# Mutating an antibody Fv against HypA

The target is the hydrogenase maturation nickel metallochaperone HypA from Pseudomonadota.

Target sequence: MHEQHLMQDVMRQIESVASREQAGEILRVRVWLGALSHFSAASFTEHFRRLAAGSCMQNASLELTKSEDIHHPDAQGVIIESIDVSPPVAGREDTKMTCSRSREC

Starting Fv, numbered sequentially along each chain: VH: QVQLVQSGAEVKKPGASVKVSCKASGYTYTNYEINWVRQAPGQGLEWMGWINMESGTTNYAQKVQGRVTMTADTSTSTAYMDLRSLRSDDTAVYYCARRDLLIGPGSDGGRLVWGQGTTVTVSS VL: DIVMTQTPLSLSVTPGQPASISCKSSQSLVLSSGRTYLYWYLQKPGQPPQLLIYEASNRASGVPDRFSGSGSGTDFTLKISRVEAEDVGIYYCMQDFNNPLTFGQGTKVEIK

In silico complex, binder last:
Amino acid sequence: MHEQHLMQDVMRQIESVASREQAGEILRVRVWLGALSHFSAASFTEHFRRLAAGSCMQNASLELTKSEDIHHPDAQGVIIESIDVSPPVAGREDTKMTCSRSREC
Amino acid sequence: QVQLVQSGAEVKKPGASVKVSCKASGYTYTNYEINWVRQAPGQGLEWMGWINMESGTTNYAQKVQGRVTMTADTSTSTAYMDLRSLRSDDTAVYYCARRDLLIGPGSDGGRLVWGQGTTVTVSS
Amino acid sequence: DIVMTQTPLSLSVTPGQPASISCKSSQSLVLSSGRTYLYWYLQKPGQPPQLLIYEASNRASGVPDRFSGSGSGTDFTLKISRVEAEDVGIYYCMQDFNNPLTFGQGTKVEIK
Repeated sequence: MHEQHLMQDVMRQIESVASREQAGEILRVRVWLGALSHFSAASFTEHFRRLAAGSCMQNASLELTKSEDIHHPDAQGVIIESIDVSPPVAGREDTKMTCSRSREC
Repeated sequence: QVQLVQSGAEVKKPGASVKVSCKASGYTYTNYEINWVRQAPGQGLEWMGWINMESGTTNYAQKVQGRVTMTADTSTSTAYMDLRSLRSDDTAVYYCARRDLLIGPGSDGGRLVWGQGTTVTVSS
Repeated sequence: DIVMTQTPLSLSVTPGQPASISCKSSQSLVLSSGRTYLYWYLQKPGQPPQLLIYEASNRASGVPDRFSGSGSGTDFTLKISRVEAEDVGIYYCMQDFNNPLTFGQGTKVEIK
């Protein structure tokens, strides 16, 4: 299982949600880390912050659940449990804050 | 043994501002949110917003948007809630509540741990 | 916003008798991971809220086993098998499934 691939999939999924919701910012992301994903909370956070830099995810509050269940069907991966977004501010059409659009998760 | 200690009671006049502090201690994980929740006399709990103590990111309740500013001083592990343009219906006990952002080994989930509360009275 | 509805809003209970509090959410609080974002708090007179039950059914450390939580989806119940004098206060359910956090209206539990 390649950590870089998992992170890219996470980022694509967040961008896809942001695009569908026409989000201004990503406020919070909840991620479930499989027991065999090879992520610690610290290592996932480090990778996420590097990839989120300069994007609508840059300041997202990151909530992590680390599973200990090595028999879970998704133990080798990660699951995005939820994404909280801010809506675009009504009445500010010439002020735009958008997340990068993602392609295929 | 996470503890949150809040600043003391305040009496204010309408139109003034109040700034409540919340100092956190007794923890090893530094990625957490401080939520602010108030309770008017005889009323239920009303969420006002949260601040991420690590990033400074904030999210405010719509009812107080524009009147509230939440800040963090990471060097002292202290959160602040500044409420402006006070009205008599802002009279309440103001709580800070810590929500940890790591769930799993050594954590009891995303539960709230509450400060003792700060009574703010707005009267002319 | 997820609306949390508690019933009843007030209970008067003879010591030693059971009590039951219902909490209904306007949408499901369960994610595909199986986690349930429903919490019960007790606010004793003059005190901040204290956690009783997390994730719908788990007792927090130090909470007596006469407290139990159950339910899934949108319908949740807190039960006290035998109410004691120290159980007096206002009980709140809370969801942390979606921003913003929302609370039920509270259920005041009194003796007698």

Every structure and outcome here is a computed prediction, with no binding measurements behind it.

## Heavy S55->Y/L101->W/P105->I

Heavy S55 grazes target N59, and heavy P105 rests against target E68. Heavy L101 lies against target E63 and shares a backbone hydrogen bond with target L64. Does this candidate improve, impair or maintain binding?

It likely impairs it severely. No reliable pose emerges, so there are no new contacts to read. The larger side chains may crowd the interface, but none can be blamed individually. The starting design remains the running best.

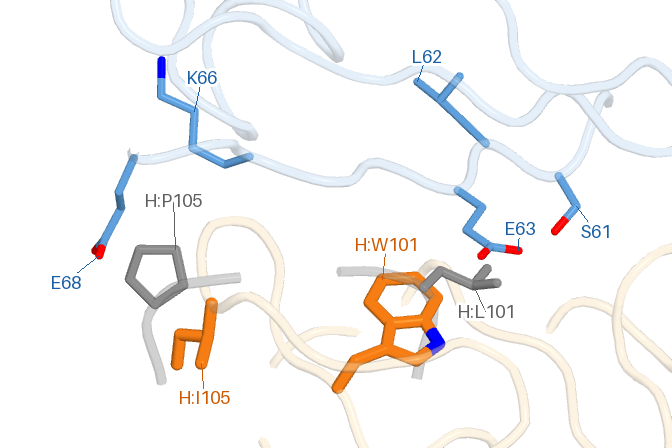
Heavy L101->W/P105->I overlaid on the earlier pose, with old side chains gray, new ones orange, and target S61, L62, E63, K66 and E68 blue. Throughout, dashed lines are the polar contacts of just the one model drawn; the text counts only contacts that most of the models share.

## Heavy T58->P with light L31->Y/R35->Y

Heavy T58 just reaches target L27. Light L31 sits against target E81, while light R35 forms a salt bridge with that glutamate and a hydrogen bond with target T65. How would binding shift with these mutations?

It would likely weaken a great deal, and the candidate is dropped without a dependable pose. Losing the positive charge near target E81 could matter, as could the bulky tyrosines or the proline's backbone constraint.

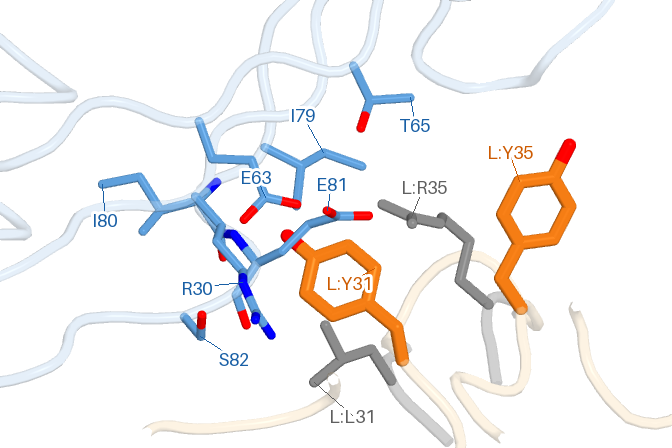
Light L31->Y/R35->Y on the earlier pose, with target R30, E63, T65 and I79 through S82.

## Heavy N52->D/I103->T

Heavy N52, in CDR-H2, touches and hydrogen-bonds to target S61. Heavy I103, in CDR-H3, leans on target E63 and T65 while pairing its backbone with target L64 and K66. Would these mutations help or hurt?

Help, according to the prediction, and the candidate becomes the running best. Heavy D52 keeps the contacts with target S61, although heavy E33 loses its hydrogen bond to that serine. Heavy T103 preserves the backbone pairing and trades its packing for a hydrogen bond to target T65. A hydroxyl plausibly suits this polar strand, but either mutation could account for the gain.

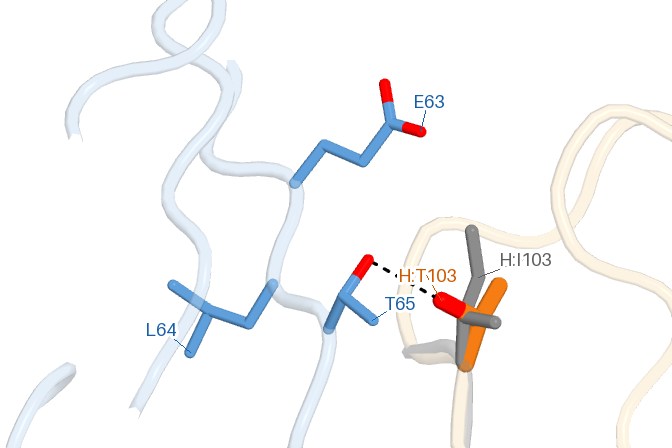
Heavy I103->T beside target E63, L64 and T65.

## Heavy T57->V

In the running best, heavy T57 of CDR-H2 presses against target L27 and hydrogen-bonds to the backbone of target N59. Tighter or looser binding with valine?

Neither, really: predicted binding is about the same, and threonine stays. Valine has a similar shape without the hydroxyl, so it loses the hydrogen bond but nestles against both target L27 and N59. That bond seems dispensable as long as the packing holds.

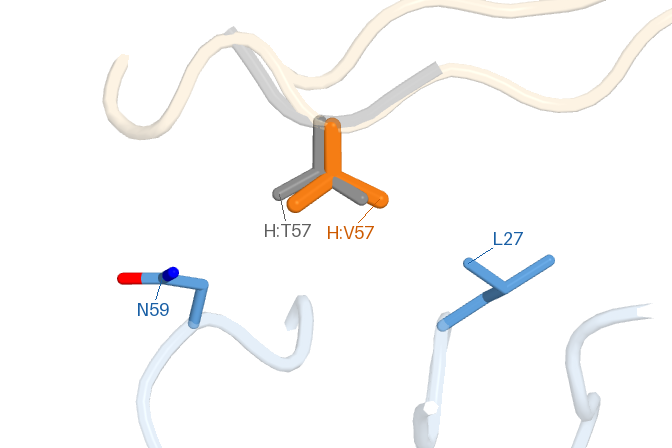
Heavy T57->V next to target L27 and N59.

## Heavy T57->N

Asparagine is a more polar, differently shaped replacement for the same threonine, which contacts target L27 and the backbone of target N59. Is this candidate going to bind worse?

Yes, it is predicted to, and it is set aside. Asparagine keeps the hydrogen bond but loses the packing against target L27. Taken with the valine result, this suggests that the nonpolar contact is the more valuable of the two.

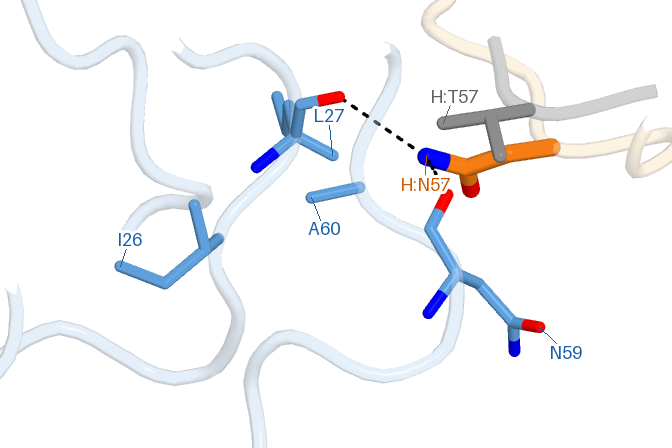
Heavy T57->N with target I26, L27, N59 and A60.

## Heavy T57->P/G104->P

Prolines replace heavy T57, with its hold on target L27 and N59, and heavy G104, which only brushes target K66. Is binding improved, impaired or maintained?

It is likely much impaired, so the running best stands. Heavy P57 merely skims target L27 and N59 through S61, and heavy P104 gains nothing at target K66. Next door, heavy T103 loses its hydrogen bond to target T65. The weaker contact with target L27 fits the asparagine result, though either proline might also strain its loop.

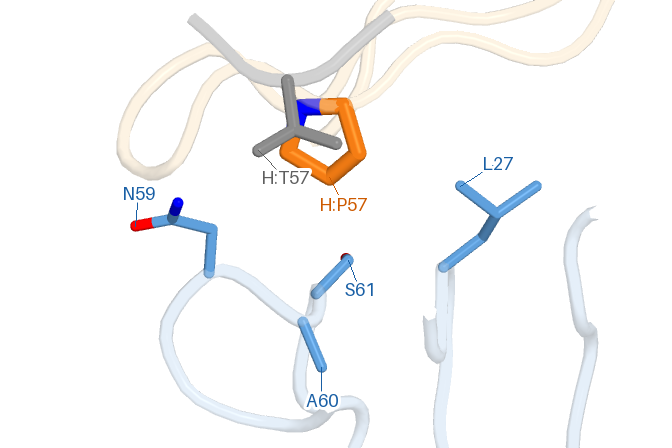
Heavy T57->P near target L27, N59, A60 and S61.

## Heavy W50->Y

Heavy W50, in CDR-H2, spreads across target L27, R28 and S61. How would binding shift if the binder took on tyrosine here?

It would likely weaken sharply, and tryptophan stays. Tyrosine hardly reaches target L27 and S61, and heavy E33 loses its salt bridge to target R28. A new one between heavy E54 and target R49 does not compensate. The smaller ring probably cannot cover this patch.

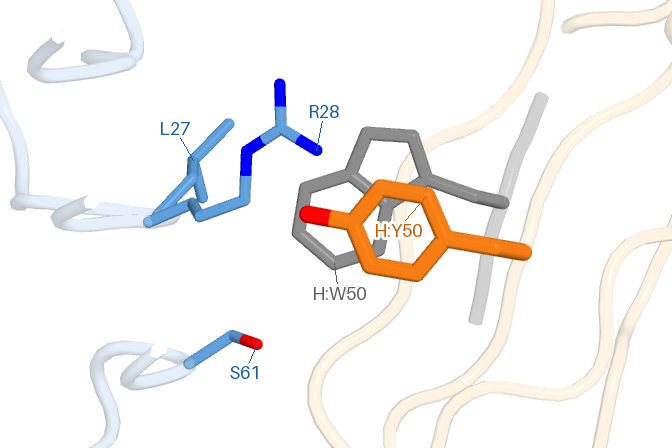
Heavy W50->Y facing target L27, R28 and S61.

## Heavy E33->G/L101->F

Heavy E33, in CDR-H1, supplies the salt bridge to target R28, and heavy L101 runs alongside target E63 and L64. Would this pair help or hurt the interaction?

Hurt, and badly, in the prediction. The candidate has no trustworthy pose and is discarded. Glycine removes a charge partner, and an aromatic ring may fit poorly at heavy 101, as the earlier tryptophan also suggests. Neither ring is tested alone, however.

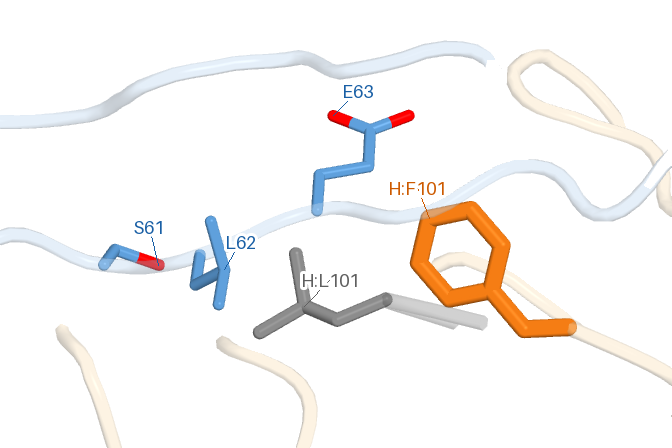
Heavy L101->F on the earlier pose, with target S61, L62 and E63.

## Heavy P105->I with light R35->L/F97->N

Heavy P105 meets target E68, and light R35 touches and hydrogen-bonds to target T65. Light F97 lies against target T98, and its backbone hydrogen-bonds to target R30. Tighter or looser after these mutations?

Far looser, as modelled, so none is kept. With the pose uncertain, contacts cannot explain why. Both heavy P105->I and the loss of light R35 also occur in earlier poor candidates, but always alongside other mutations.

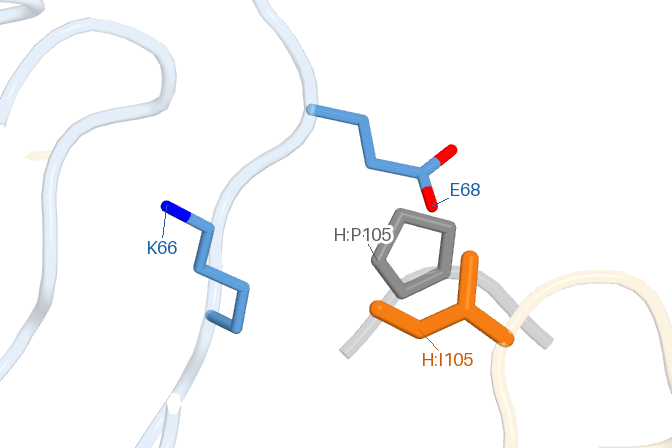
Heavy P105->I on the earlier pose, with target K66 and E68.

## Heavy W50->I

Isoleucine offers a smaller, branched hydrophobic group where heavy W50 covers target L27, R28 and S61. Will this candidate bind worse?

Yes, it is expected to bind far worse, and no convincing pose is found. Tryptophan stays. Since tyrosine also falls short, the position seems to need the breadth of the indole ring, beyond simply being aromatic or hydrophobic.

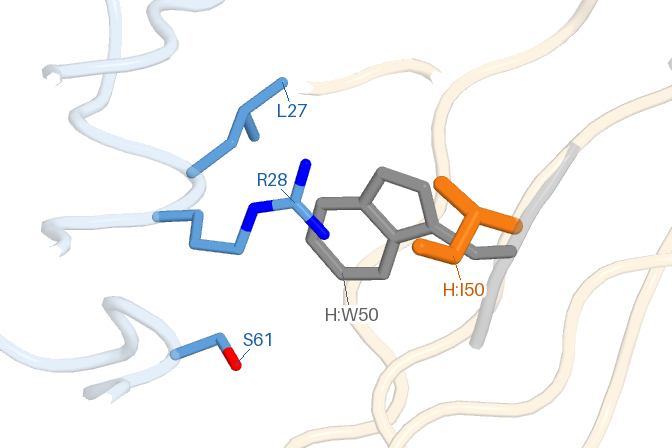
Heavy W50->I on the earlier pose, with target L27, R28 and S61.

## Light N99->M

Light N99, in CDR-L3, makes only glancing contact with target R28, D84 and K96. Does methionine improve, impair or maintain binding?

It likely impairs it and is not adopted. Methionine does settle against target L27, R28 and D84, but the pose shifts. Heavy E33 loses its salt bridge to target R28, heavy W50 comes off target L27, and light S33 comes off target W32. These losses appear to outweigh the gains, which include a salt bridge from heavy E54 to target R49 and packing between heavy T57 and target N59.

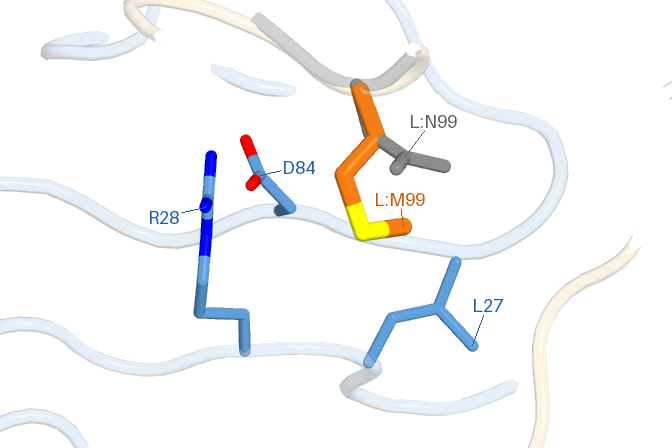
Light N99->M with target L27, R28 and D84, the old binder overlaid on the new pose.

## Heavy R99->W

Heavy R99, in CDR-H3, forms a salt bridge with target E63 but also sits close to the like charges of target R28 and R30. How would binding shift with tryptophan?

It would probably weaken greatly. No reliable pose remains, and arginine is retained. Any relief from repulsion seems too small to pay for the lost salt bridge, the added bulk, or both.

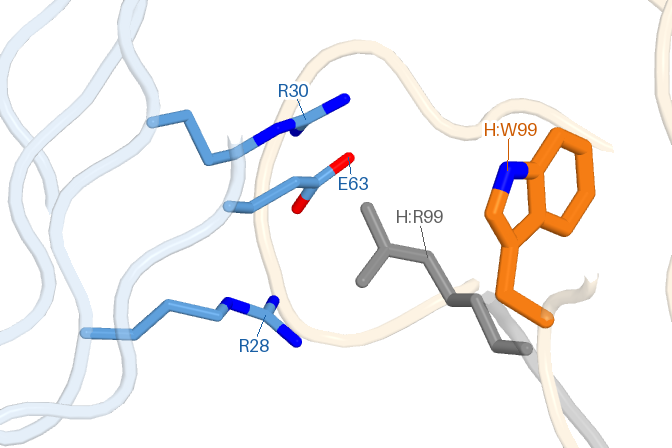
Heavy R99->W on the earlier pose, with target R28, R30 and E63.

## Light F97->R

Light F97, in CDR-L3, rests on target T98 and holds target R30 through a backbone hydrogen bond. Would arginine help or hurt?

It is predicted to help, and this candidate becomes the running best. The backbone bond survives, the packing against target T98 goes, and light L31 gains contact with target R30. The ring appears dispensable, though these small differences do not fully explain the improvement.

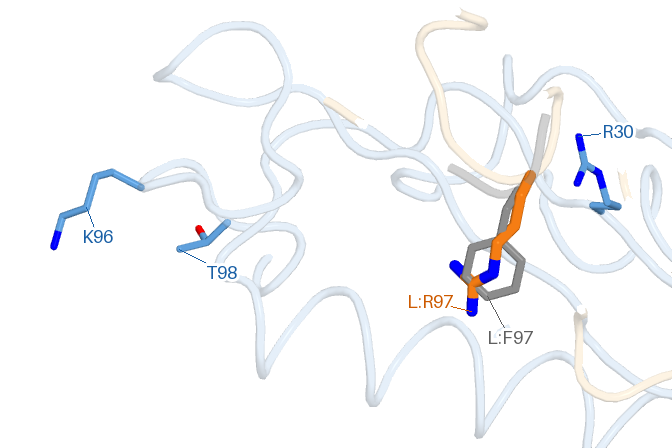
Light F97->R with target R30, K96 and T98.

## Heavy T103->I with light L31->T/S32->P

Heavy T103, which hydrogen-bonds to target T65, returns to isoleucine. In CDR-L1, light L31 lies against target R30 and E81, while light S32 skims target I79 through E81. Tighter or looser binding after all three mutations?

Tighter, by prediction, and all three carry forward. Heavy I103 keeps the backbone pairing and leans on target T65. Light T31 hydrogen-bonds to target E81, and light P32 sits against it. Light S33 gains a backbone hydrogen bond to that glutamate, and light R97 now bonds to the glutamate's backbone.

In exchange, light S33 loses its packing against target E81, light Y37 its hydrogen bond there, and light R35 its bond to target T65. A small polar residue and a stiffer loop may fit better around target E81, but no mutation can be credited alone.

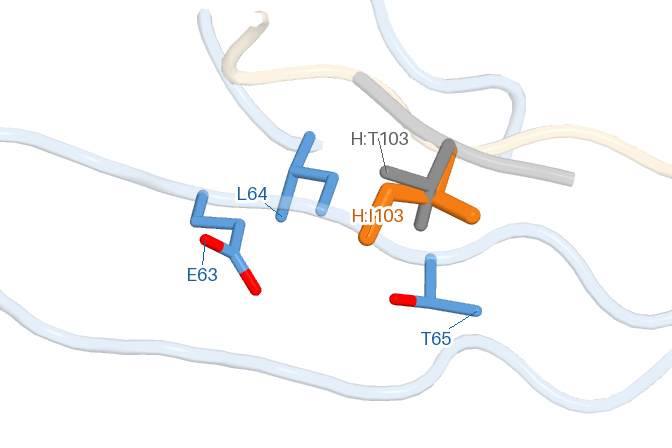
Heavy T103->I beside target E63, L64 and T65.

## What HypA wants from a binder

The overall best design carries heavy N52->D and light L31->T/S32->P/F97->R, and its predicted binding is far better than that of the start.

Final sequence: VH: QVQLVQSGAEVKKPGASVKVSCKASGYTYTNYEINWVRQAPGQGLEWMGWIDMESGTTNYAQKVQGRVTMTADTSTSTAYMDLRSLRSDDTAVYYCARRDLLIGPGSDGGRLVWGQGTTVTVSS VL: DIVMTQTPLSLSVTPGQPASISCKSSQSLVTPSGRTYLYWYLQKPGQPPQLLIYEASNRASGVPDRFSGSGSGTDFTLKISRVEAEDVGIYYCMQDRNNPLTFGQGTKVEIK

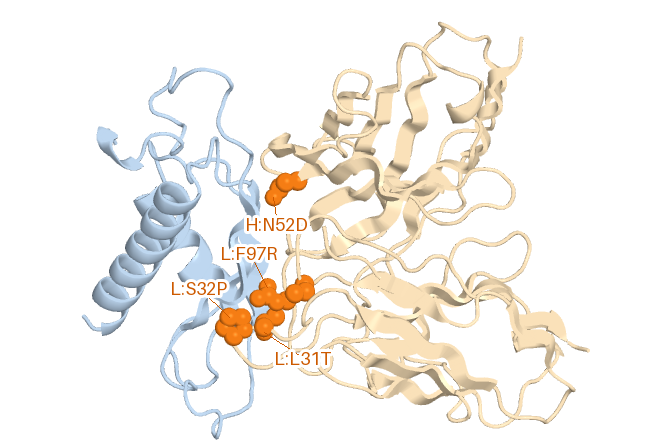
The whole final complex, with the target pale blue, the binder pale orange, and side chains that differ from the start as orange spheres.

Around target L27, R28 and S61, the predictions favor a broad tryptophan at heavy 50 and a compact, branched threonine or valine at heavy 57. The best design also pairs heavy E33 with target R28 and offers target S61 a hydrogen bond from heavy D52, though neither position is tested alone.

Along target E63 through K66, they favor a CDR-H3 whose backbone pairs with the target strand at heavy 101 and 103, with arginine at heavy 99 meeting target E63. Both isoleucine and threonine at heavy 103 appear in improved candidates. On the light chain, the favored combination gathers T31, P32, S33 and R97 around target E81, while acidic light D96 holds target R30.

The predictions argue against shrinking heavy W50, putting asparagine at heavy 57, swapping heavy R99 for tryptophan, or adding methionine at light 99, where new contacts come at the cost of existing ones. More tentatively, because they appear only in combinations, they disfavor aromatics at heavy 101, prolines at heavy 57, 58 or 104, and the loss of heavy E33, heavy P105 or light R35.